The target is acetone carboxylase from Actinomycetes, possibly a single domain of it: MADSGPAETRCSRRDCRASATWALVWNNPKVHTPDRRKVWVACDEHREYLTSFLDARGFLREVTPMAEFEG

The starting binder is a nanobody, numbered sequentially along its chain: QVQLVETGGGLVQPGGSLKLSCAASGSSVSDANVGWYRQAPGKQRELVATMNNDGVTYSEDSVKGRFTISRDNAKNTVYLQMNSLKPEDTAVYYCNAWWESRPGEEYWGQGTQVTVSS

All structures and changes in binding described here are computed predictions, not measurements.

## Mutant 1: four positions in CDR3

When P103I, G104H, E105D and E106R are introduced into the starting nanobody, predicted binding is greatly weakened. In this parent sequence, P103 rests against the target's S12, W40 and L50, and G104 makes a backbone hydrogen bond to target Y49. E105 and E106 form salt bridges with target R14 and R57, respectively. The mutant cannot be placed reliably on the target, so repulsion between R106 and target R57 is only one possible cause.

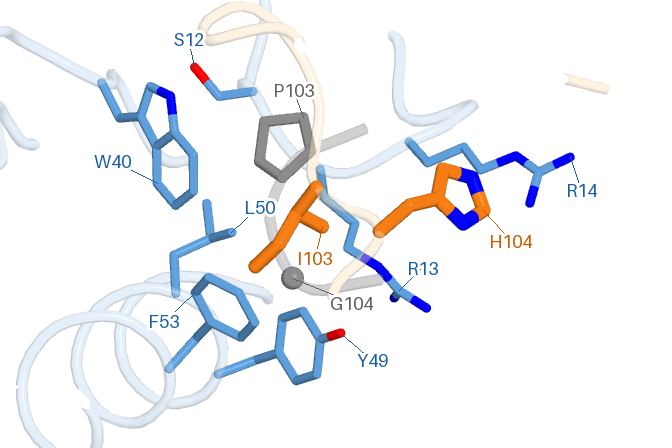
P103I and G104H near target S12, W40, Y49 and L50, with old side chains gray, new ones orange and target residues blue. In every panel, a dashed line is a polar contact in that particular model; the text goes by what most predictions agree on, which may be fewer bonds.

## Mutant 2: two basic side chains

The predicted affinity conferred by P103K and E106R falls far short of the parent sequence's. No dependable binding geometry emerges. Lysine puts a charge where proline met the target's nonpolar W40 and L50, and arginine reverses the charge facing target R57. Either could be costly.

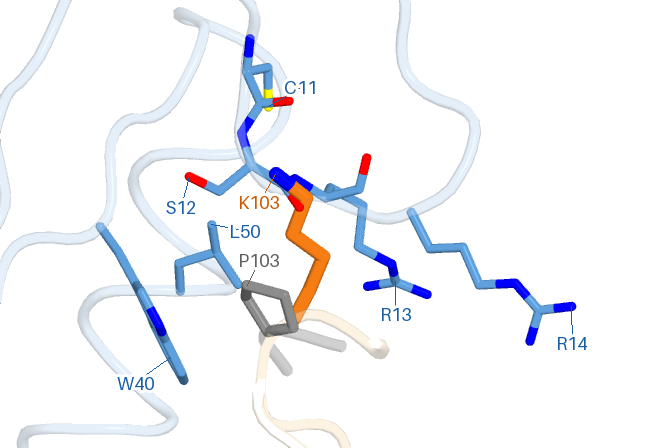
P103K, overlaid on the parent's pose, near target S12, R14, W40 and L50.

## Mutant 3: aspartate at 103

The P103D mutant's affinity is estimated to be lower than that of the parent sequence. Its placement is uncertain, but the loss belongs to this one change. Proline stiffens the loop and offers target W40 and L50 a compact hydrocarbon ring, roles that a charged aspartate probably fills poorly.

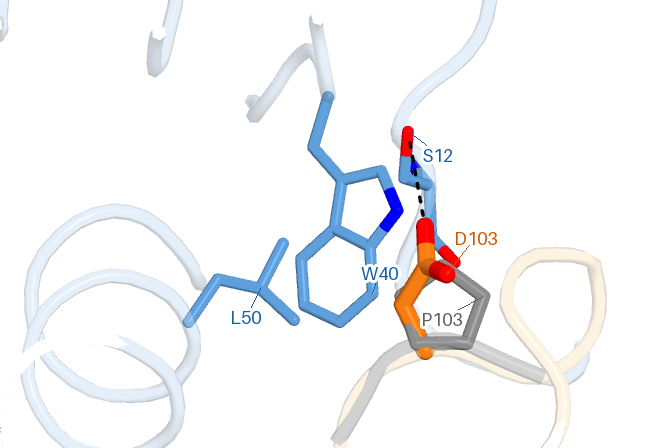
P103D beside target S12, W40 and L50.

## Mutant 4: positions 52 and 100

Swapped into the parent sequence, N52D and E100R severely impair predicted binding. Originally N52 touches target V31, while E100 lies against target W26, pairs with K38 and makes a backbone hydrogen bond to W40. An arginine could repel that lysine, although the modelled complex is too uncertain to confirm this.

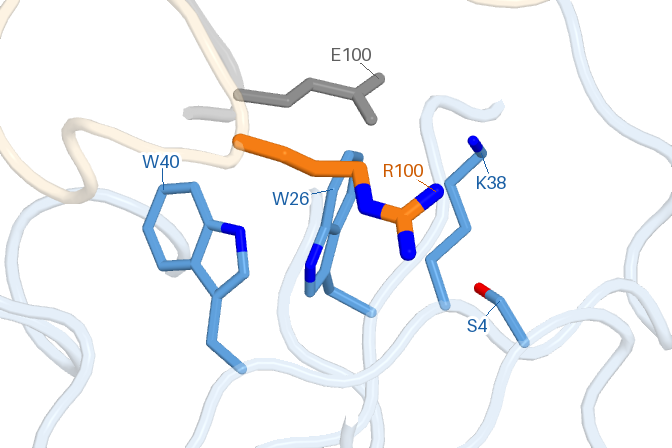
E100R beside target W26, K38 and W40.

## Mutant 5: changes across CDR2 and CDR3

With N52Q, Y58F, E100V and P103D introduced, computed affinity falls sharply. The new contacts cannot be assigned. P103D is already unfavorable alone, and valine cannot keep E100's salt bridge to target K38. The effects at N52 and Y58, which touch target V31 and K30 respectively, remain unresolved.

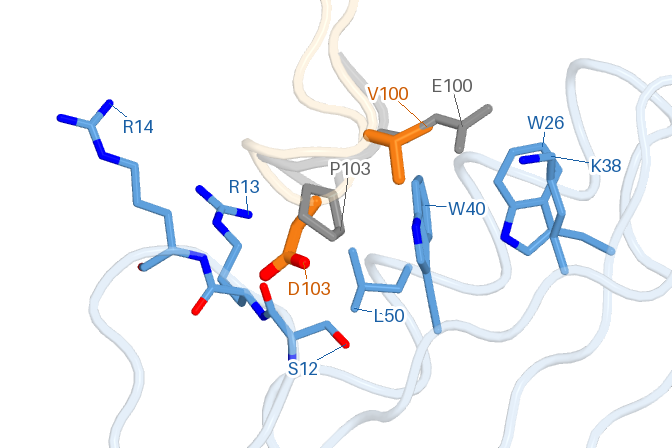
E100V and P103D, overlaid on the parent's pose, near target W26, K38, W40 and L50.

## Mutant 6: positions 52 and 98

When N52D and W98F enter the parent sequence, predicted binding improves. D52 keeps the contact with target V31 and adds a hydrogen bond to H32, while the binder's nearby D54 gains a salt bridge to target R36. The smaller F98 still meets the target's aromatic W26, F53 and F59, though it loses W40. The added polar contacts may explain the gain, but neither change is tested alone. Both are carried forward.

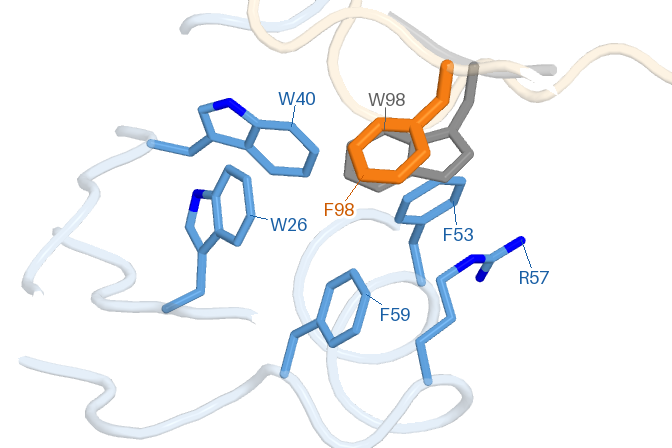
W98F among target W26, W40, F53 and F59.

## Mutant 7: positions 50 and 106

The predicted affinity conferred by T50V and E106N roughly equals that of the new parent sequence. Binder residue 50 only grazes the target in either form. N106 stays against target F53 and replaces the salt bridge to R57 with a hydrogen bond, suggesting that a neutral polar partner can serve here. Neither change is kept.

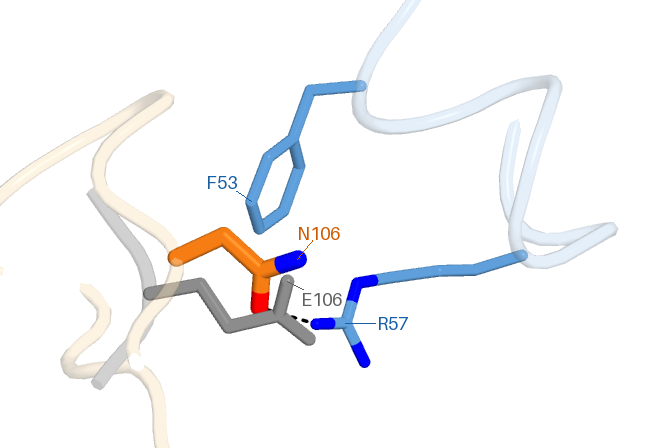
E106N beside target F53 and R57.

## Mutant 8: aspartate at 106

The E106D mutant's affinity is estimated to be higher than that of the parent sequence. Both acids touch target F53 and pair with R57, so the contacts do not explain the advantage. D106 joins the parent sequence.

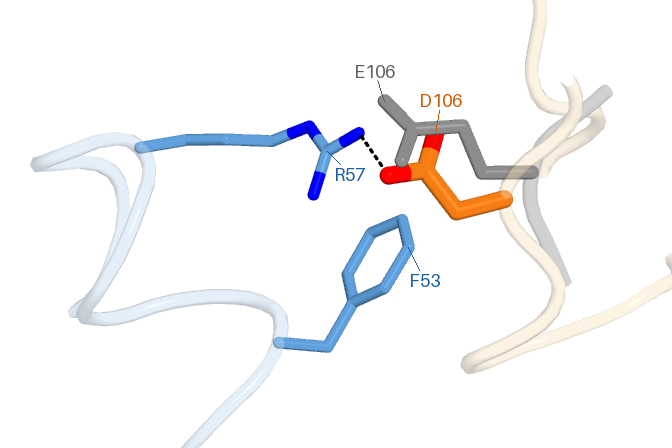
E106D beside target F53 and R57.

## Mutant 9: changes in all three loops

Swapped in together, N33Y, N53D, V56L and the reversion D106E boost predicted binding. Y33 reaches target W26 and F59, where asparagine had no stable contact. D53 turns a glancing approach to target K38 into salt bridges with both R36 and K38. L56 covers target H32 as well as V31, and E106 keeps the contacts of D106.

Nearby, the binder's D52 shifts its hydrogen bond from target H32 to N28, D54 takes up H32, and binder E60 loses a salt bridge to target K30. Broader packing and charge pairing plausibly outweigh that loss. All four changes are carried forward, without showing that the reversion itself helps.

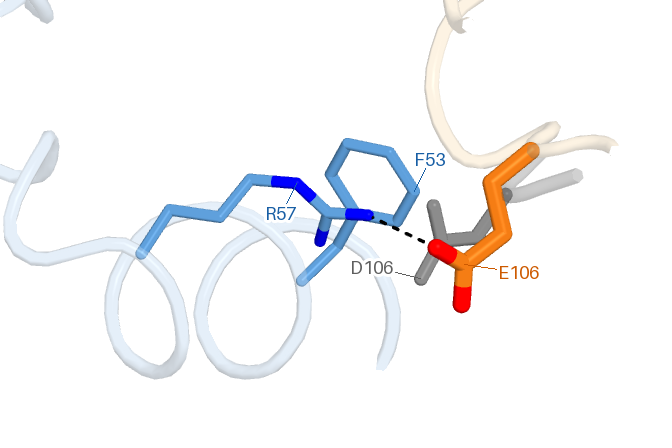
D106E beside target F53 and R57.

## Mutant 10: positions 103 and 105

With P103Y and E105D introduced, predicted affinity drops steeply, and no reliable complex is found. Tyrosine may be too bulky for proline's place against target S12, W40 and L50. The effect of shortening E105, which pairs with target R13 and R14 in the parent sequence, cannot be separated here.

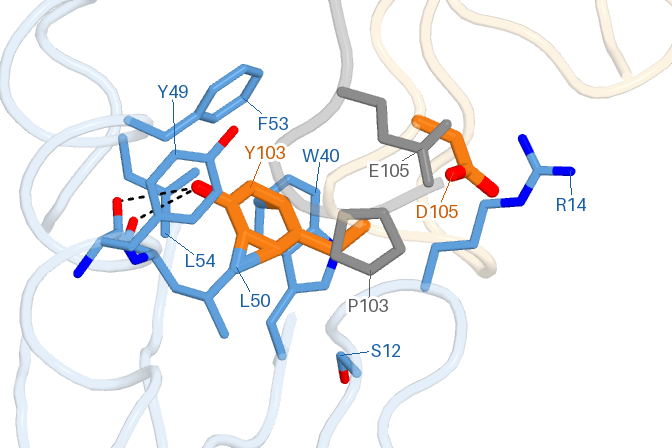
P103Y and E105D near target S12, R14, W40 and L50.

## Mutant 11: positions 56 and 105

When L56W and E105G are introduced, modelled binding is much weaker. Glycine removes the carboxylate that pairs with target R13 and R14, and tryptophan may crowd leucine's site at target V31 and H32. With the binder's position unresolved, both explanations are tentative.

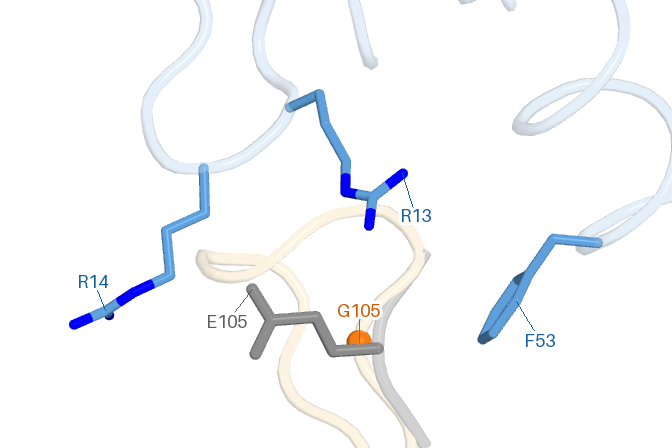
E105G near target R13, R14 and F53.

## Mutant 12: arginine at 103

The predicted affinity conferred by P103R trails that of the parent sequence by a wide margin. Arginine still touches target S12 and W40 and adds a hydrogen bond to S12, but it loses L50. Hydrogen bonds also rearrange around CDR1 and CDR2. The new polar contacts apparently cannot replace proline's fit and rigidity.

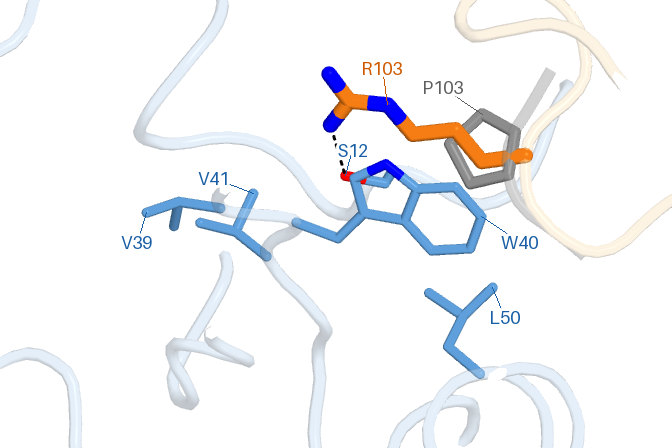
P103R near target S12, W40 and L50.

## Mutant 13: changes across CDR1 and CDR3

The affinity of the mutant bearing Y33M, F98N, E100N and G104E is estimated to be far below that of the parent sequence. Its contacts are uncertain, but it gives up two rings that face target W26 and F59, along with the charge that pairs with target K38. It also adds a side chain to the glycine bonded to target Y49. No single cause can be isolated.

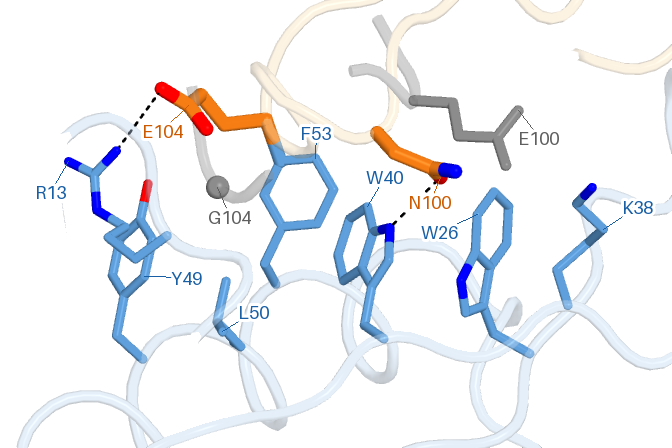
G104E and E100N near target W26, K38, W40 and Y49.

## Mutant 14: phenylalanine at 100

Swapped into the parent sequence, E100F hardly alters predicted binding. Phenylalanine loses the salt bridge to target K38 but keeps the backbone hydrogen bond to W40, and its packing extends from target W26 and K38 to V39 and W40. Binder F98 meanwhile loses touch with target W26. The extra packing may offset these losses, and the parent keeps E100.

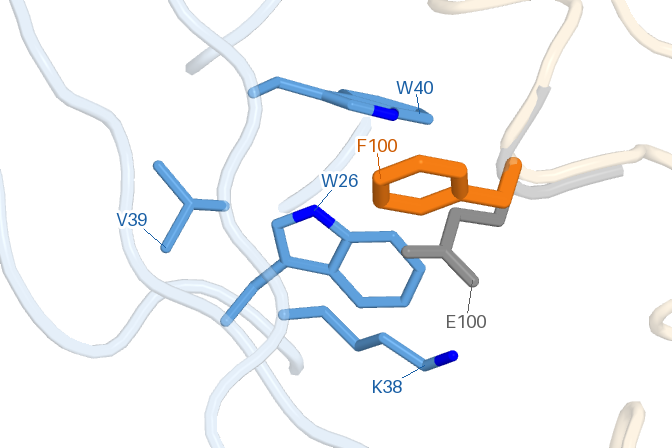
E100F beside target W26, K38, V39 and W40.

## Mutant 15: positions 102 and 105

With R102E and E105D introduced, computed affinity rises. D105 preserves the salt bridges to target R13 and R14, and binder D52 gains contact with target H32. Residue 102 has no stable contact before or after, although its arginine lay near target R14 in the starting design. Reversing that charge may suit this basic region at a distance. Both changes are carried forward.

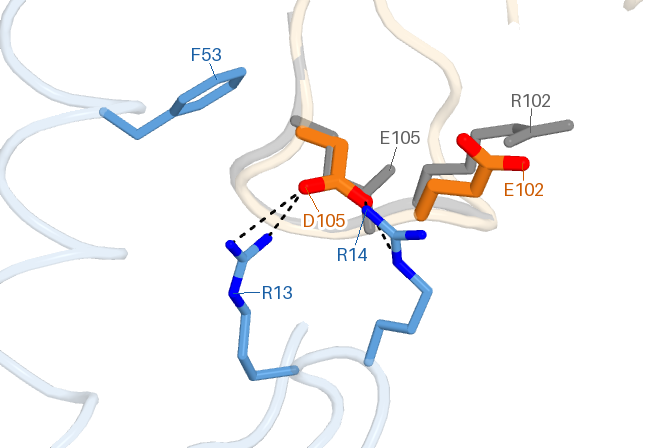
E105D and R102E near target R13, R14 and F53.

## Mutant 16: CDR2 and position 96

When D52S, L56V, Y58F and N96P are introduced, predicted binding is greatly weakened. S52 loses the hydrogen bond to target N28, neither S52 nor V56 reaches target H32, and binder D53 loses its salt bridge to target R36. F58 still lies against target K30. P96 gives up a marginal contact with target R57 and may distort the base of CDR3. The loosening of CDR2 probably contributes to the decline.

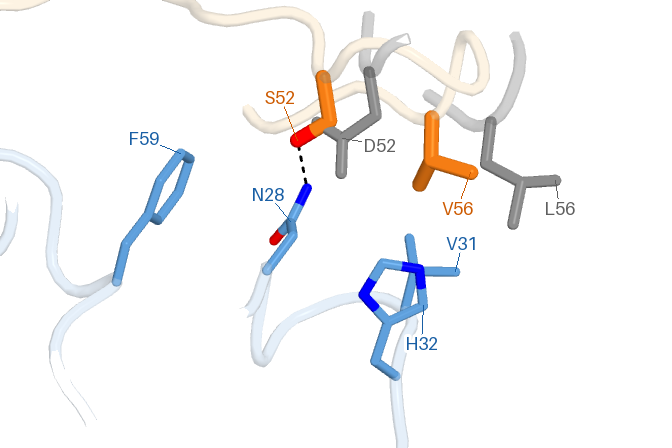
D52S and L56V near target N28, V31 and H32.

## Mutant 17: positions 33 and 98

The predicted affinity conferred by Y33Q and F98W lags far behind that of the parent sequence. Q33 loses tyrosine's contacts with target W26 and F59, and binder D52 disengages from target N28 and H32. W98 meets the same residues as F98. The missing tyrosine ring is therefore a likely cause, though tryptophan's bulk may also matter.

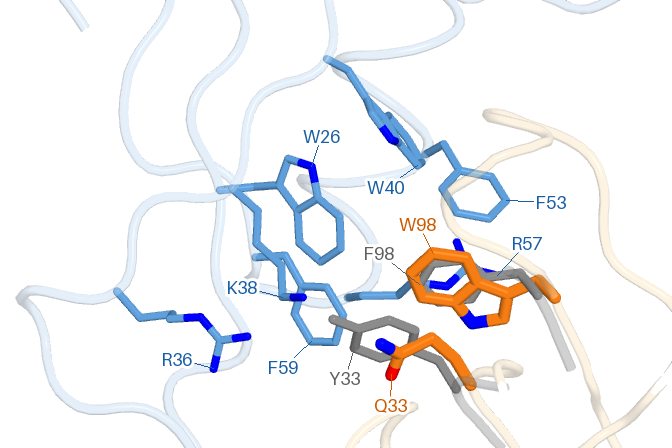
F98W and Y33Q among target W26, W40, F53 and F59.

## Mutant 18: positions 57 and 104

The affinity of the T57Y and G104A mutant is estimated to be much lower than that of the parent sequence. Residue 57 only brushes target V31 in either form. A104 keeps the backbone hydrogen bond to target Y49 and adds packing against Y49 and F53. These contacts do not account for the loss, though the loop may need a backbone shape most accessible to glycine.

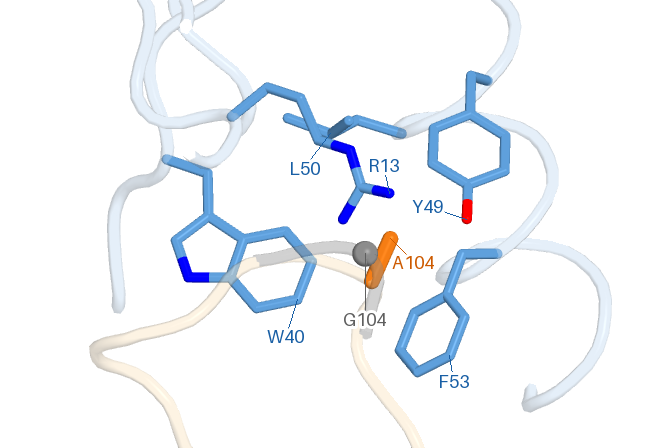
G104A near target Y49, L50 and F53.

## What the target asks of a binder

The best design is mutant 15, which has a confidently modelled interface and is predicted to bind far better than the starting nanobody. It carries N33Y, N52D, N53D, V56L, W98F, R102E and E105D: QVQLVETGGGLVQPGGSLKLSCAASGSSVSDAYVGWYRQAPGKQRELVATMDDDGLTYSEDSVKGRFTISRDNAKNTVYLQMNSLKPEDTAVYYCNAFWESEPGDEYWGQGTQVTVSS

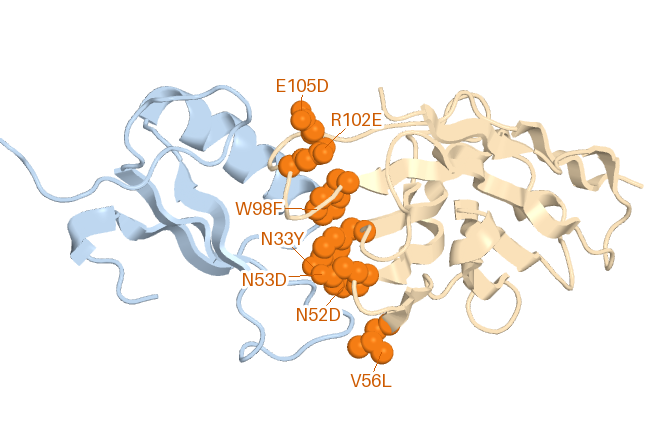
The final complex, with the target pale blue, the binder pale orange and side chains that differ from the start as orange spheres.

The predictions favor a binder that covers the target's aromatic residues with rings and meets its basic residues with acids. Binder Y33 and F98 share target W26 and F59, with F98 extending to W40, F53 and R57. In CDR2, D53 and D54 engage target R36, and D53 also pairs with K38. Binder D52, L56 and Y58 fit along the target loop from N28 to H32.

In CDR3, the favored arrangement is a compact proline at 103, probably glycine at 104, and an acid at 105 facing target R13 and R14. Position 106 accepts either acid opposite target R57, with aspartate ahead in the direct comparison, and appears to tolerate asparagine. Position 100 accepts glutamate or phenylalanine, both of which keep the backbone bond to target W40.

The clearest thing to avoid is replacing P103, since every mutant that does so loses predicted affinity. Combined changes also argue, less directly, against positive charge at 100 or 106, removing the rings at 33 and 98 or the acid at 105, and trimming the side chains at 52 and 56.